Designing a minibinder against a MaoC/PaaZ domain protein

The target is a MaoC/PaaZ C-terminal domain-containing protein from Rhodoferax sp., possibly just one domain of it. The site is a face of beta strands and their neighboring loops, approached by a three-helix minibinder of 63 residues.

Target sequence: MMAKTTPALSLFVTERPEDLLGQIVGQSPWFRVDQERIDNFARNTNDWDHMHVDPEWCQQNSPFGKPIAFGFQTLSMLTYLLNEAIPRPDNQAYALNYGFDRVRLISPVMVDSEIRATFVLKDVARKNDKTTLNTLTTTVEVKDQVKPALIADWLIMMVRK

Starting binder: MSKEEEEFLREMLREDAEEDLEYLREMFGGDSDDETFRSFLTNMAERASPEFRLWYEVLLEAL

The two are predicted to dock like this:
């Protein structure tokens, strides 16, 4: 095949997640991070640093020349990006964000940039008949940039009905 | 992107490649063997957007 998409193996659709270890299990669509979203994150966290919310200040004082998203904002987007990348199965009762083993914020996300996430199933640990702890190696790229915005090992508890 | 722009970016990425590889090995798990780590980089390169792919390509060359 000349142009090949890796089969999107939905972690949440399969009864045998161990068959997906080491594979890309999803990739989100592109999502644009505009100034309104950045300002809302500033409001929700009460962090009003000029580097994020003041375009005129950034033009004159920032090494980036324009506002950048918060690193934690990009991290907080992961649940949405995952839901866009991997369909929720009918037999899922709920999922809990369990934490991260590592997170690295590598390059900035400039205002009006587009981001997307790619997820690799690194590990699956069965906790009981209905519950698995899943580790997703998560990479967020920024369109037209050569380095990712973040890489993380994300821990998600999946509970079946 | 022109060939000249691409080569400039690759040279810039090569300057950081050893540090970036060290970080990615620690992140991906120090117990992973070299073949598993190379496979991870290869798979990510295939799914990366054009500019982002350069990062993985340079890392694979330096591996």
């Amino acid at each position: 095949m000349m142009a090949k998409t890796t089969p999107a193996l939905s972690l949440f659709v399969t009864e045998r997640p161990e068959d997906l270890l080491g594979q890309i299990v999803g990739q989100s669509p592109w999502f644009r991070v505009d100034q309104e979203r950045i300002d809302n994150f500033a409001r929700n966290t009460n962090d009003w640093d000029h580097m994020h919310v003041d375009p005129e200040w950034c033009q004159q004082n920032s090494p980036f020349g324009k506002p950048i998203a918060f690193g934690f904002q990009t991290l907080s987007m992961l649940t949405y990006l995952l839901n866009e990348a991997i369909p929720r199965p009918d037999n899922q009762a709920y999922a809990l964000n369990y934490g991260f083993d590592r997170v690295r914020l590598i390059s900035p996300v400039m205002v009006d940039s587009e981001i997307r996430a790619t997820f690799v199933l690194k590990d699956v640990a069965r906790k009981n008949d209905k519950t698995t702890l899943n580790t997703l190696t998560t990479t967020v790229e920024v369109k037209d940039q050569v380095k990712p915005a973040l890489i993380a090992d994300w821990l998600i508890m999946m509970v079946r009905k | 992107m022109s060939k000249e722009e691409e080569e400039f970016l690759r040279e810039m990425l090569r300057e950081d490649a050893e540090e970036d590889l060290e970080y990615l090995r620690e992140m991906f798990g120090g117990d992973s063997d070299d073949e598993t780590f190379r496979s991870f980089l290869t798979n990510m390169a295939e799914r990366a957007s054009p500019e982002f792919r350069l990062w993985y390509e340079v890392l694979l060359e330096a591996l």

The target's strands offer hydrophobic Val120 and Ile151 among threonines and charged residues such as Arg102, Arg104 and Glu141. Its loops contribute Ile24 and the stretch from Asp144 to Pro148. Binder helix 1 runs from target Val146 and Lys147 toward Arg102, helix 2 covers Val120 and Ile24, and helix 3 meets Lys147 and Pro148.

All structures and binding effects here come from computation, not measurement, and may be mistaken. Each variant makes two swaps in the binder and is compared with the template, the best design so far.

1. Asp20Leu + Tyr23Phe scores level with the template, which is the starting design. Both positions lie in helix 1. Leucine gives up the salt bridge from Asp20 to target Lys147 and only grazes Arg104 and Ile106. Phe23 extends the ring's contact from target Arg104 to Arg102 and Ile151, and binder Glu19 pairs with Arg104. These gains may offset the lost bridge.

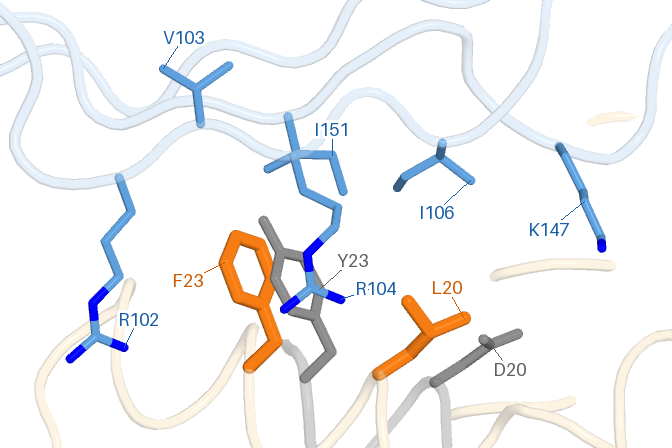
Asp20Leu + Tyr23Phe near target Arg104, Ile106 and Lys147, with old side chains gray, new ones orange and target residues blue. In every panel, a dashed line is a polar contact in that particular model; the description keeps to bonds found in a majority of the models.

2. Met27Asp + Arg47Phe is expected to leave affinity unchanged. In helix 1, Met27 lies against target Arg102, Ile151, Ala152 and Asp153. Aspartate gains a salt bridge to Arg102 but sits near the like-charged Asp153, plausibly an even trade. In helix 2, Phe47 loses side-chain contact with target Gln27 while keeping the backbone hydrogen bonds to Gln27 and Arg116.

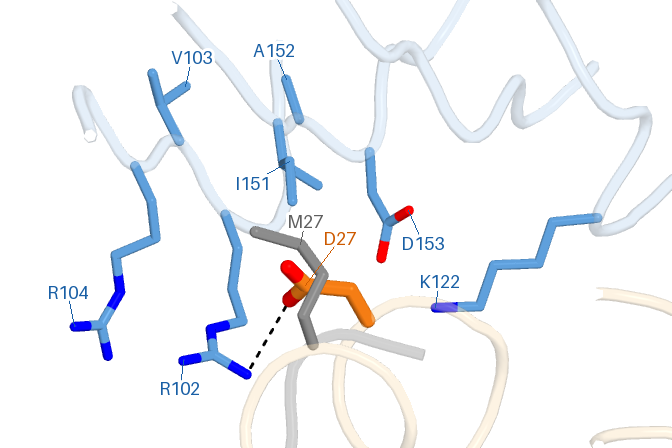
Met27Asp beside target Arg102, Ile151 and Asp153.

3. Met27Arg + Tyr56Ser scores far below the template. The complex cannot be modelled reliably, so the new contacts are unknown. Arginine would bring positive charge close to target Arg102. Tyr56, in helix 3, only brushes target Thr139, but its ring may support the binder's own fold. Either swap could be responsible.

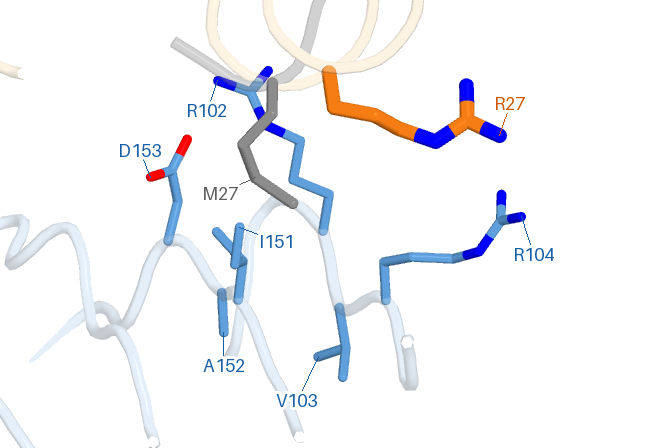
Met27Arg with target Arg102, Arg104 and Asp153.

4. Glu26Trp + Arg47His performs on par with the template in silico. Tryptophan in helix 1 replaces the salt bridge to target Arg102 with packing and a backbone hydrogen bond to the same residue. His47 still touches target Ile24 and keeps the backbone hydrogen bonds, which need no particular side chain.

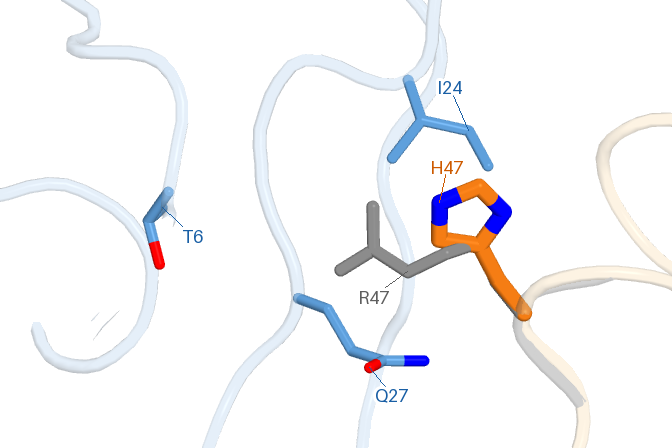
Arg47His near target Ile24 and Gln27.

5. Tyr23Met + Asn43Gln is expected to enhance affinity and becomes the template. The flexible methionine settles against target Ile106, whereas tyrosine leaned on Arg104. In helix 2, Asn43 hardly reaches the target. Glutamine, one carbon longer, hydrogen bonds to the backbone of target Gly22 and Ile24 and rests against Ile24. Both changes look useful, and their contributions cannot be separated.

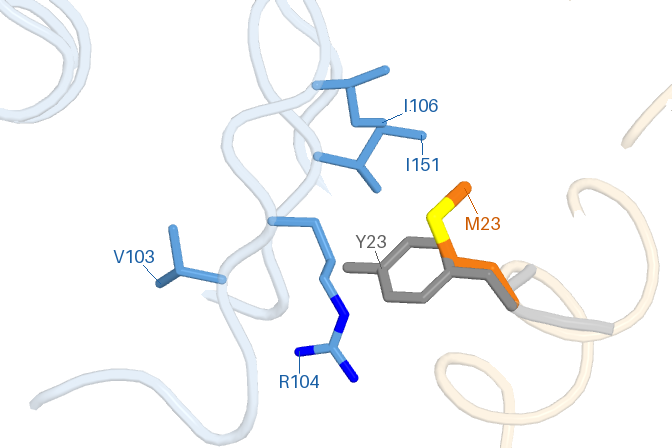
Tyr23Met beside target Arg104 and Ile106.

6. Glu51Phe + Trp55Gly underperforms the new template in silico. In helix 3, Phe51 removes a negative charge near target Asp144 and extends over Gln145 and Val146. Glycine, however, abandons the broad contact of Trp55 with target Lys147, Pro148 and Ile151, and it tends to destabilize helices. Losing the tryptophan is the likelier cause.

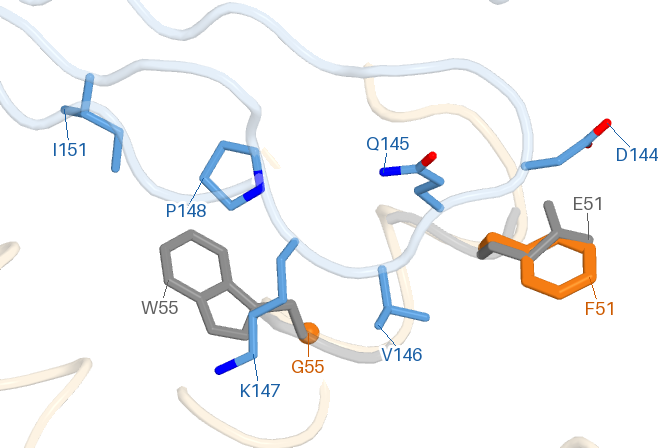
Glu51Phe + Trp55Gly along target Asp144 to Pro148 and Ile151.

7. Leu13His + Asp16Glu is expected to reduce affinity sharply. In helix 1, Leu13 covers target Val146 and Lys147, whereas the more polar histidine just skims Lys147. Glu16 preserves the salt bridge to Lys147, but binder Phe52 loses a backbone hydrogen bond with target Gln145. The pattern suggests a loosened hold on this loop, though the longer acid may share the blame.

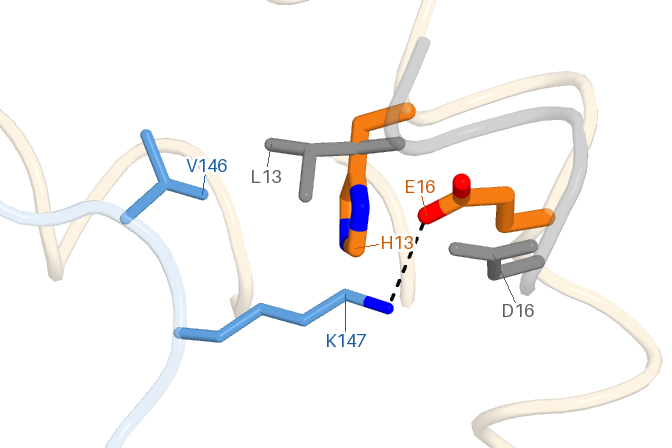
Leu13His + Asp16Glu at target Val146 and Lys147.

8. Leu9His + Phe40Tyr outperforms the template in silico, and both swaps are carried forward. His9 in helix 1 meets target Val146 as leucine did, and Tyr40 in helix 2 lies on Val120 and Thr137 as phenylalanine did. Both new side chains are more polar and might suit partly exposed positions, but the contacts do not explain the gain.

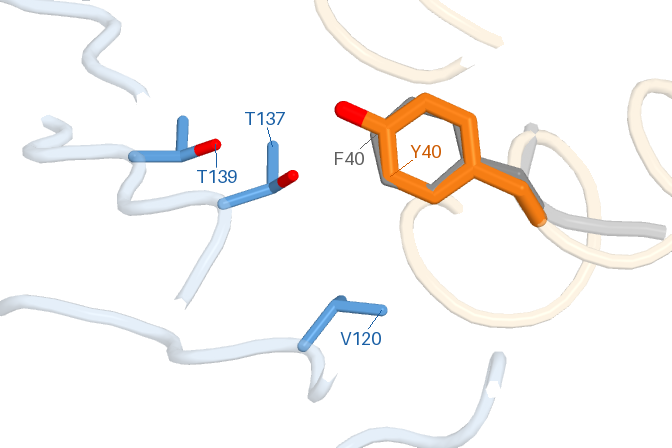
Phe40Tyr over target Val120 and Thr137.

9. Met27Ile + Arg47Ala scores about the same as this template. Branched Ile27 keeps target Arg102 and Ile151 and exchanges Ala152 for Arg104. Alanine sheds the arginine side chain's contacts with target Ile24 and Gln27, yet the backbone hydrogen bonds survive. Position 47 appears to work mainly through its main chain.

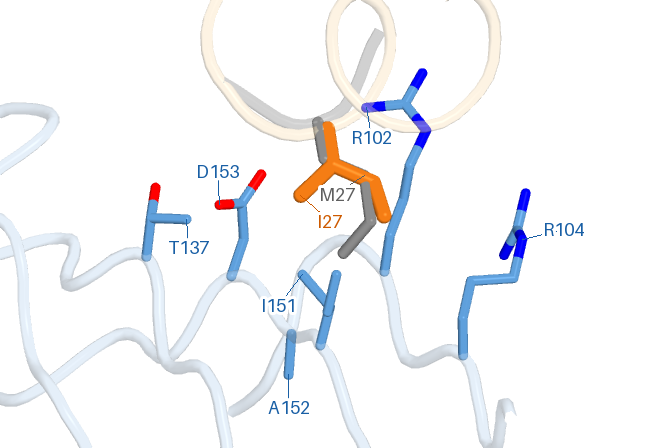
Met27Ile among target Arg102, Arg104 and Ile151.

10. Leu13Phe + Phe52Leu falls far below the template in score. Phe13 still contacts target Val146 and Lys147, although a rigid ring may fit there less well. In helix 3, the smaller Leu52 retains target Glu141, Lys147 and Pro148 but loses Thr139 and the backbone hydrogen bond with Gln145. This variant alone cannot show which swap matters more.

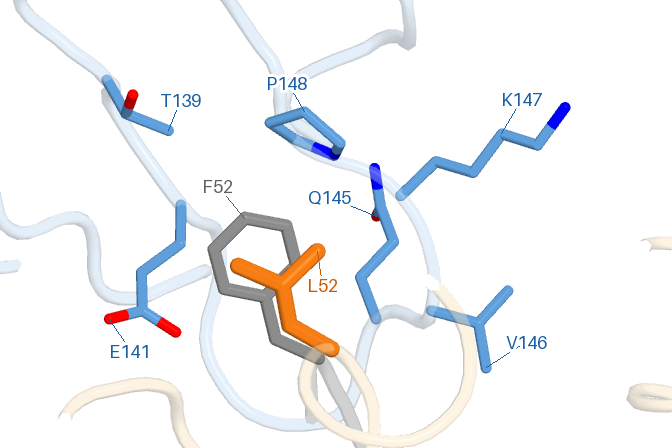
Phe52Leu near target Thr139, Gln145 and Pro148.

11. Met27Ile + Phe52Leu brings no appreciable change in predicted affinity. Ile27 again touches target Arg102, Arg104 and Ile151, and Leu52 loses the same contacts as before. Since Leu52 is tolerated here, Leu13Phe becomes the main suspect in variant 10. Position 13 seems sensitive to shape as well as hydrophobicity.

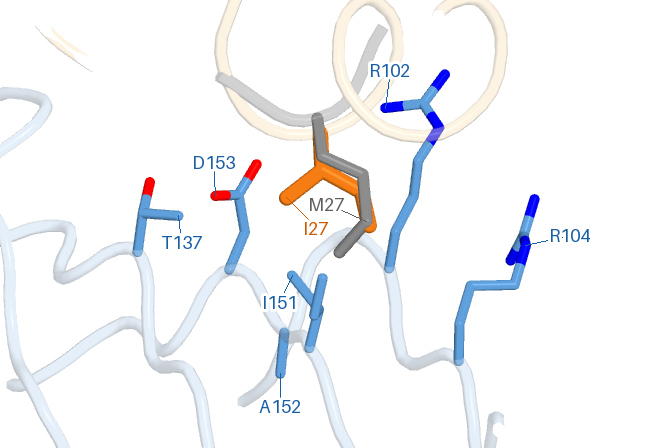
Met27Ile with target Arg102, Ile151 and Ala152.

12. Glu51Gln + Tyr56Trp matches the template in silico. Neutral glutamine removes the like-charge pairing with target Asp144 and adds contact with Gln145. Trp56, despite its size, comes as marginally into contact with target Thr139 as tyrosine does. The apparent repulsion at position 51 probably costs little, perhaps because water screens it.

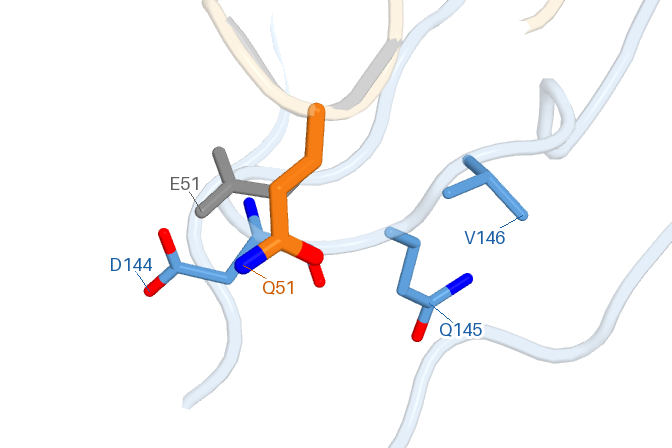
Glu51Gln beside target Asp144 and Gln145.

13. Glu26Lys + Glu51Lys scores alongside the template. Lys26 forfeits the salt bridge to target Arg102 and makes a backbone hydrogen bond to it instead. Lys51 hydrogen bonds to the backbone of target Asp144 and touches Val146. The two charge reversals could cancel, but earlier swaps also suggest that both positions are permissive.

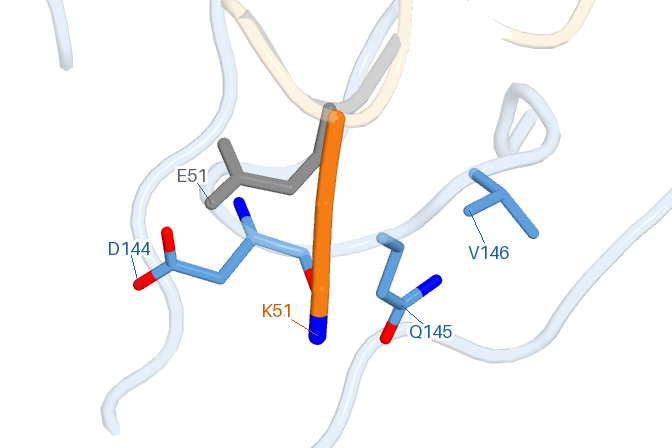
Glu51Lys next to target Asp144 and Val146.

14. Arg47Gln + Phe52Tyr underperforms by a wide margin in silico. Gln47 keeps target Ile24 and the backbone hydrogen bonds but loses its side-chain contacts with Gln27. Tyr52 retains the partners of phenylalanine except target Thr139. Since position 47 accepts even alanine, suspicion falls on the tyrosine. Leu52 also loses Thr139, so a poorly accommodated hydroxyl is a more plausible reason than that missing contact.

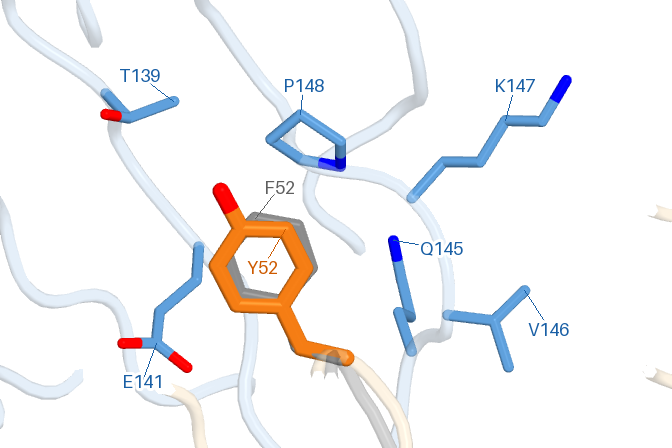
Phe52Tyr near target Thr139, Glu141 and Pro148.

15. Tyr40Phe + Phe52Met is expected to reduce affinity. Restoring Phe40 undoes part of variant 8 while still covering target Val120 and Thr137. Met52 keeps target Glu141 and Pro148 but loses Thr139, the backbone bond with Gln145 and, unlike leucine, Lys147. Binder Arg47 also drops a hydrogen bond to target Gln27. Thinner packing at 52, the missing hydroxyl at 40, or both may account for the decline.

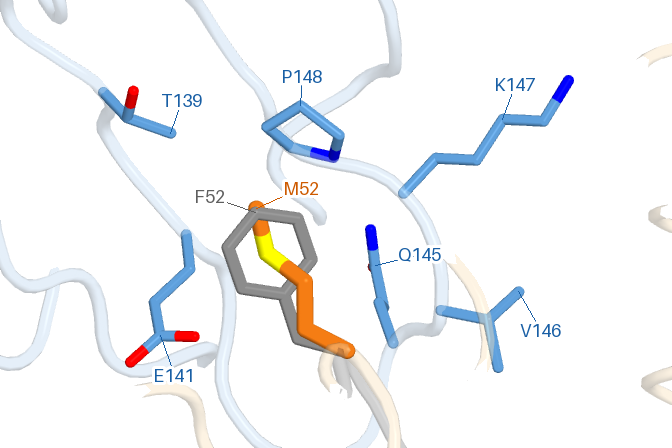
Phe52Met near target Glu141, Lys147 and Pro148.

16. Leu24Tyr + Gln43Ala scores below the template. In helix 1, binder Leu24 scarcely meets target Ile151, while tyrosine lies against it and hydrogen bonds to Thr139. Alanine, though, removes the hydrogen bonds from Gln43 to target Gly22 and Ile24. Binder Tyr40 and Met44 also lose target Thr137 and Thr139, respectively. Helix 2 may be crowded by the new ring, less well anchored by alanine, or both.

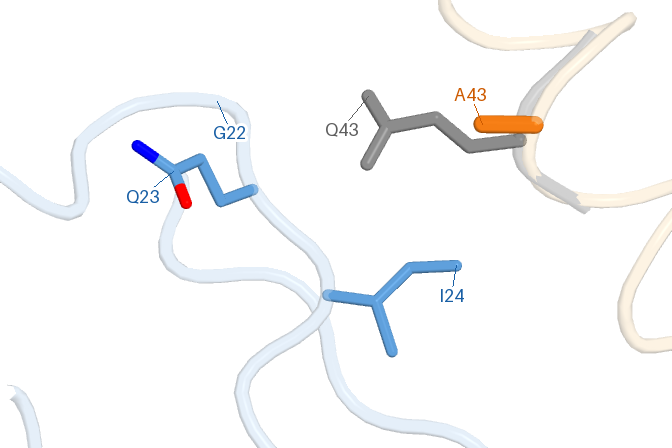
Gln43Ala beside target Gly22, Gln23 and Ile24.

17. Phe28Trp + Arg47Tyr neither outperforms nor underperforms in silico. At the end of helix 1, tryptophan turns glancing contacts with target Val120 and Lys122 into closer packing. Tyr47 covers target Ile24 and Gln27 and keeps the backbone hydrogen bonds, though not the side-chain one. More aromatic surface does not automatically improve a design.

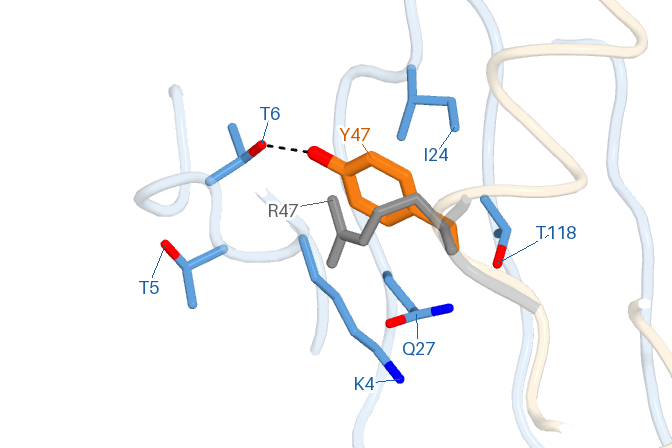
Arg47Tyr near target Ile24, Gln27 and Thr118.

18. Met27Ile + Gln43Met is expected to leave affinity much as it is. Ile27 repeats its contacts with target Arg102, Arg104 and Ile151. Met43 cannot make the hydrogen bonds of glutamine, but it spreads across target Gln23, Ile24 and Val120. Packing can apparently stand in for those bonds, whereas alanine offers little of either.

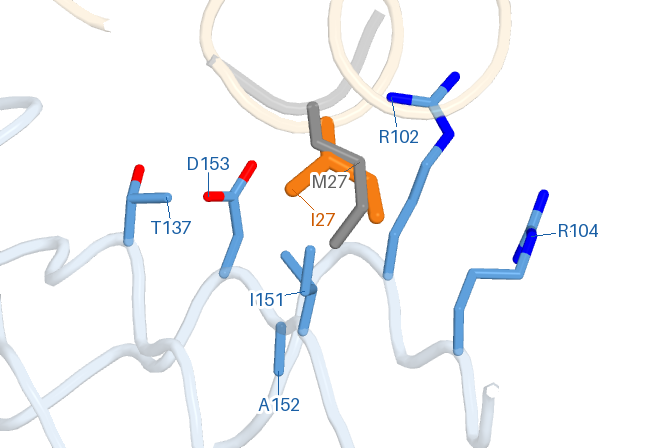
Met27Ile near target Arg102, Arg104 and Asp153.

The best design overall is variant 8, which carries Leu9His + Tyr23Met + Phe40Tyr + Asn43Gln. It scores far above the starting design, and its interface is modelled with confidence.

Final binder: MSKEEEEFHREMLREDAEEDLEMLREMFGGDSDDETFRSYLTQMAERASPEFRLWYEVLLEAL

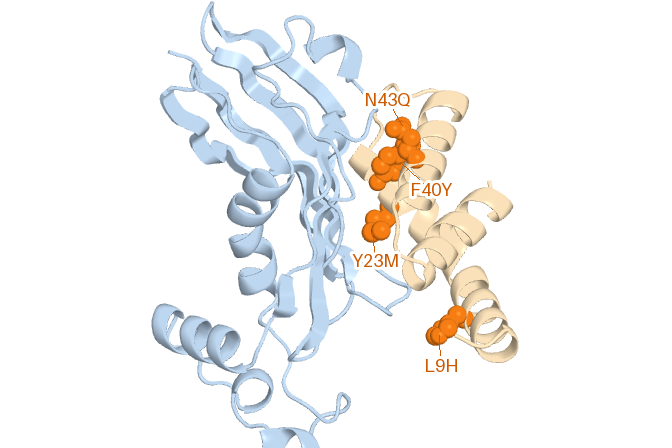
The final complex, with the target pale blue, the binder pale orange and the side chains changed from the start as orange spheres.

The predictions favor a close hold on the target loop around Val146, Lys147 and Pro148. That means leucine at binder position 13, phenylalanine at 52 (leucine can be tolerated) and tryptophan at 55. Asp16 and Asp20 pair with target Lys147, although the second bridge appears replaceable.

Elsewhere, they favor Met23 against target Arg104 and Ile106 together with a long side chain, glutamine or methionine, at 43 beside target Ile24. They also favor His9 on target Val146 together with Tyr40 over Val120 and Thr137. Met44 and Ser49, never varied, contact the target's Thr118 and Thr139 and its Trp30 and Glu141, respectively. Binder positions 26 and 51 look permissive, 47 seems to contribute mostly through its backbone, and 27 accepts methionine, isoleucine or aspartate.

Since every swap is tested in a pair, the warnings are inferences. The predictions argue against histidine or phenylalanine at 13, tyrosine or methionine at 52, and glycine at 55, and against combining Arg27 with Ser56 or Tyr24 with Ala43.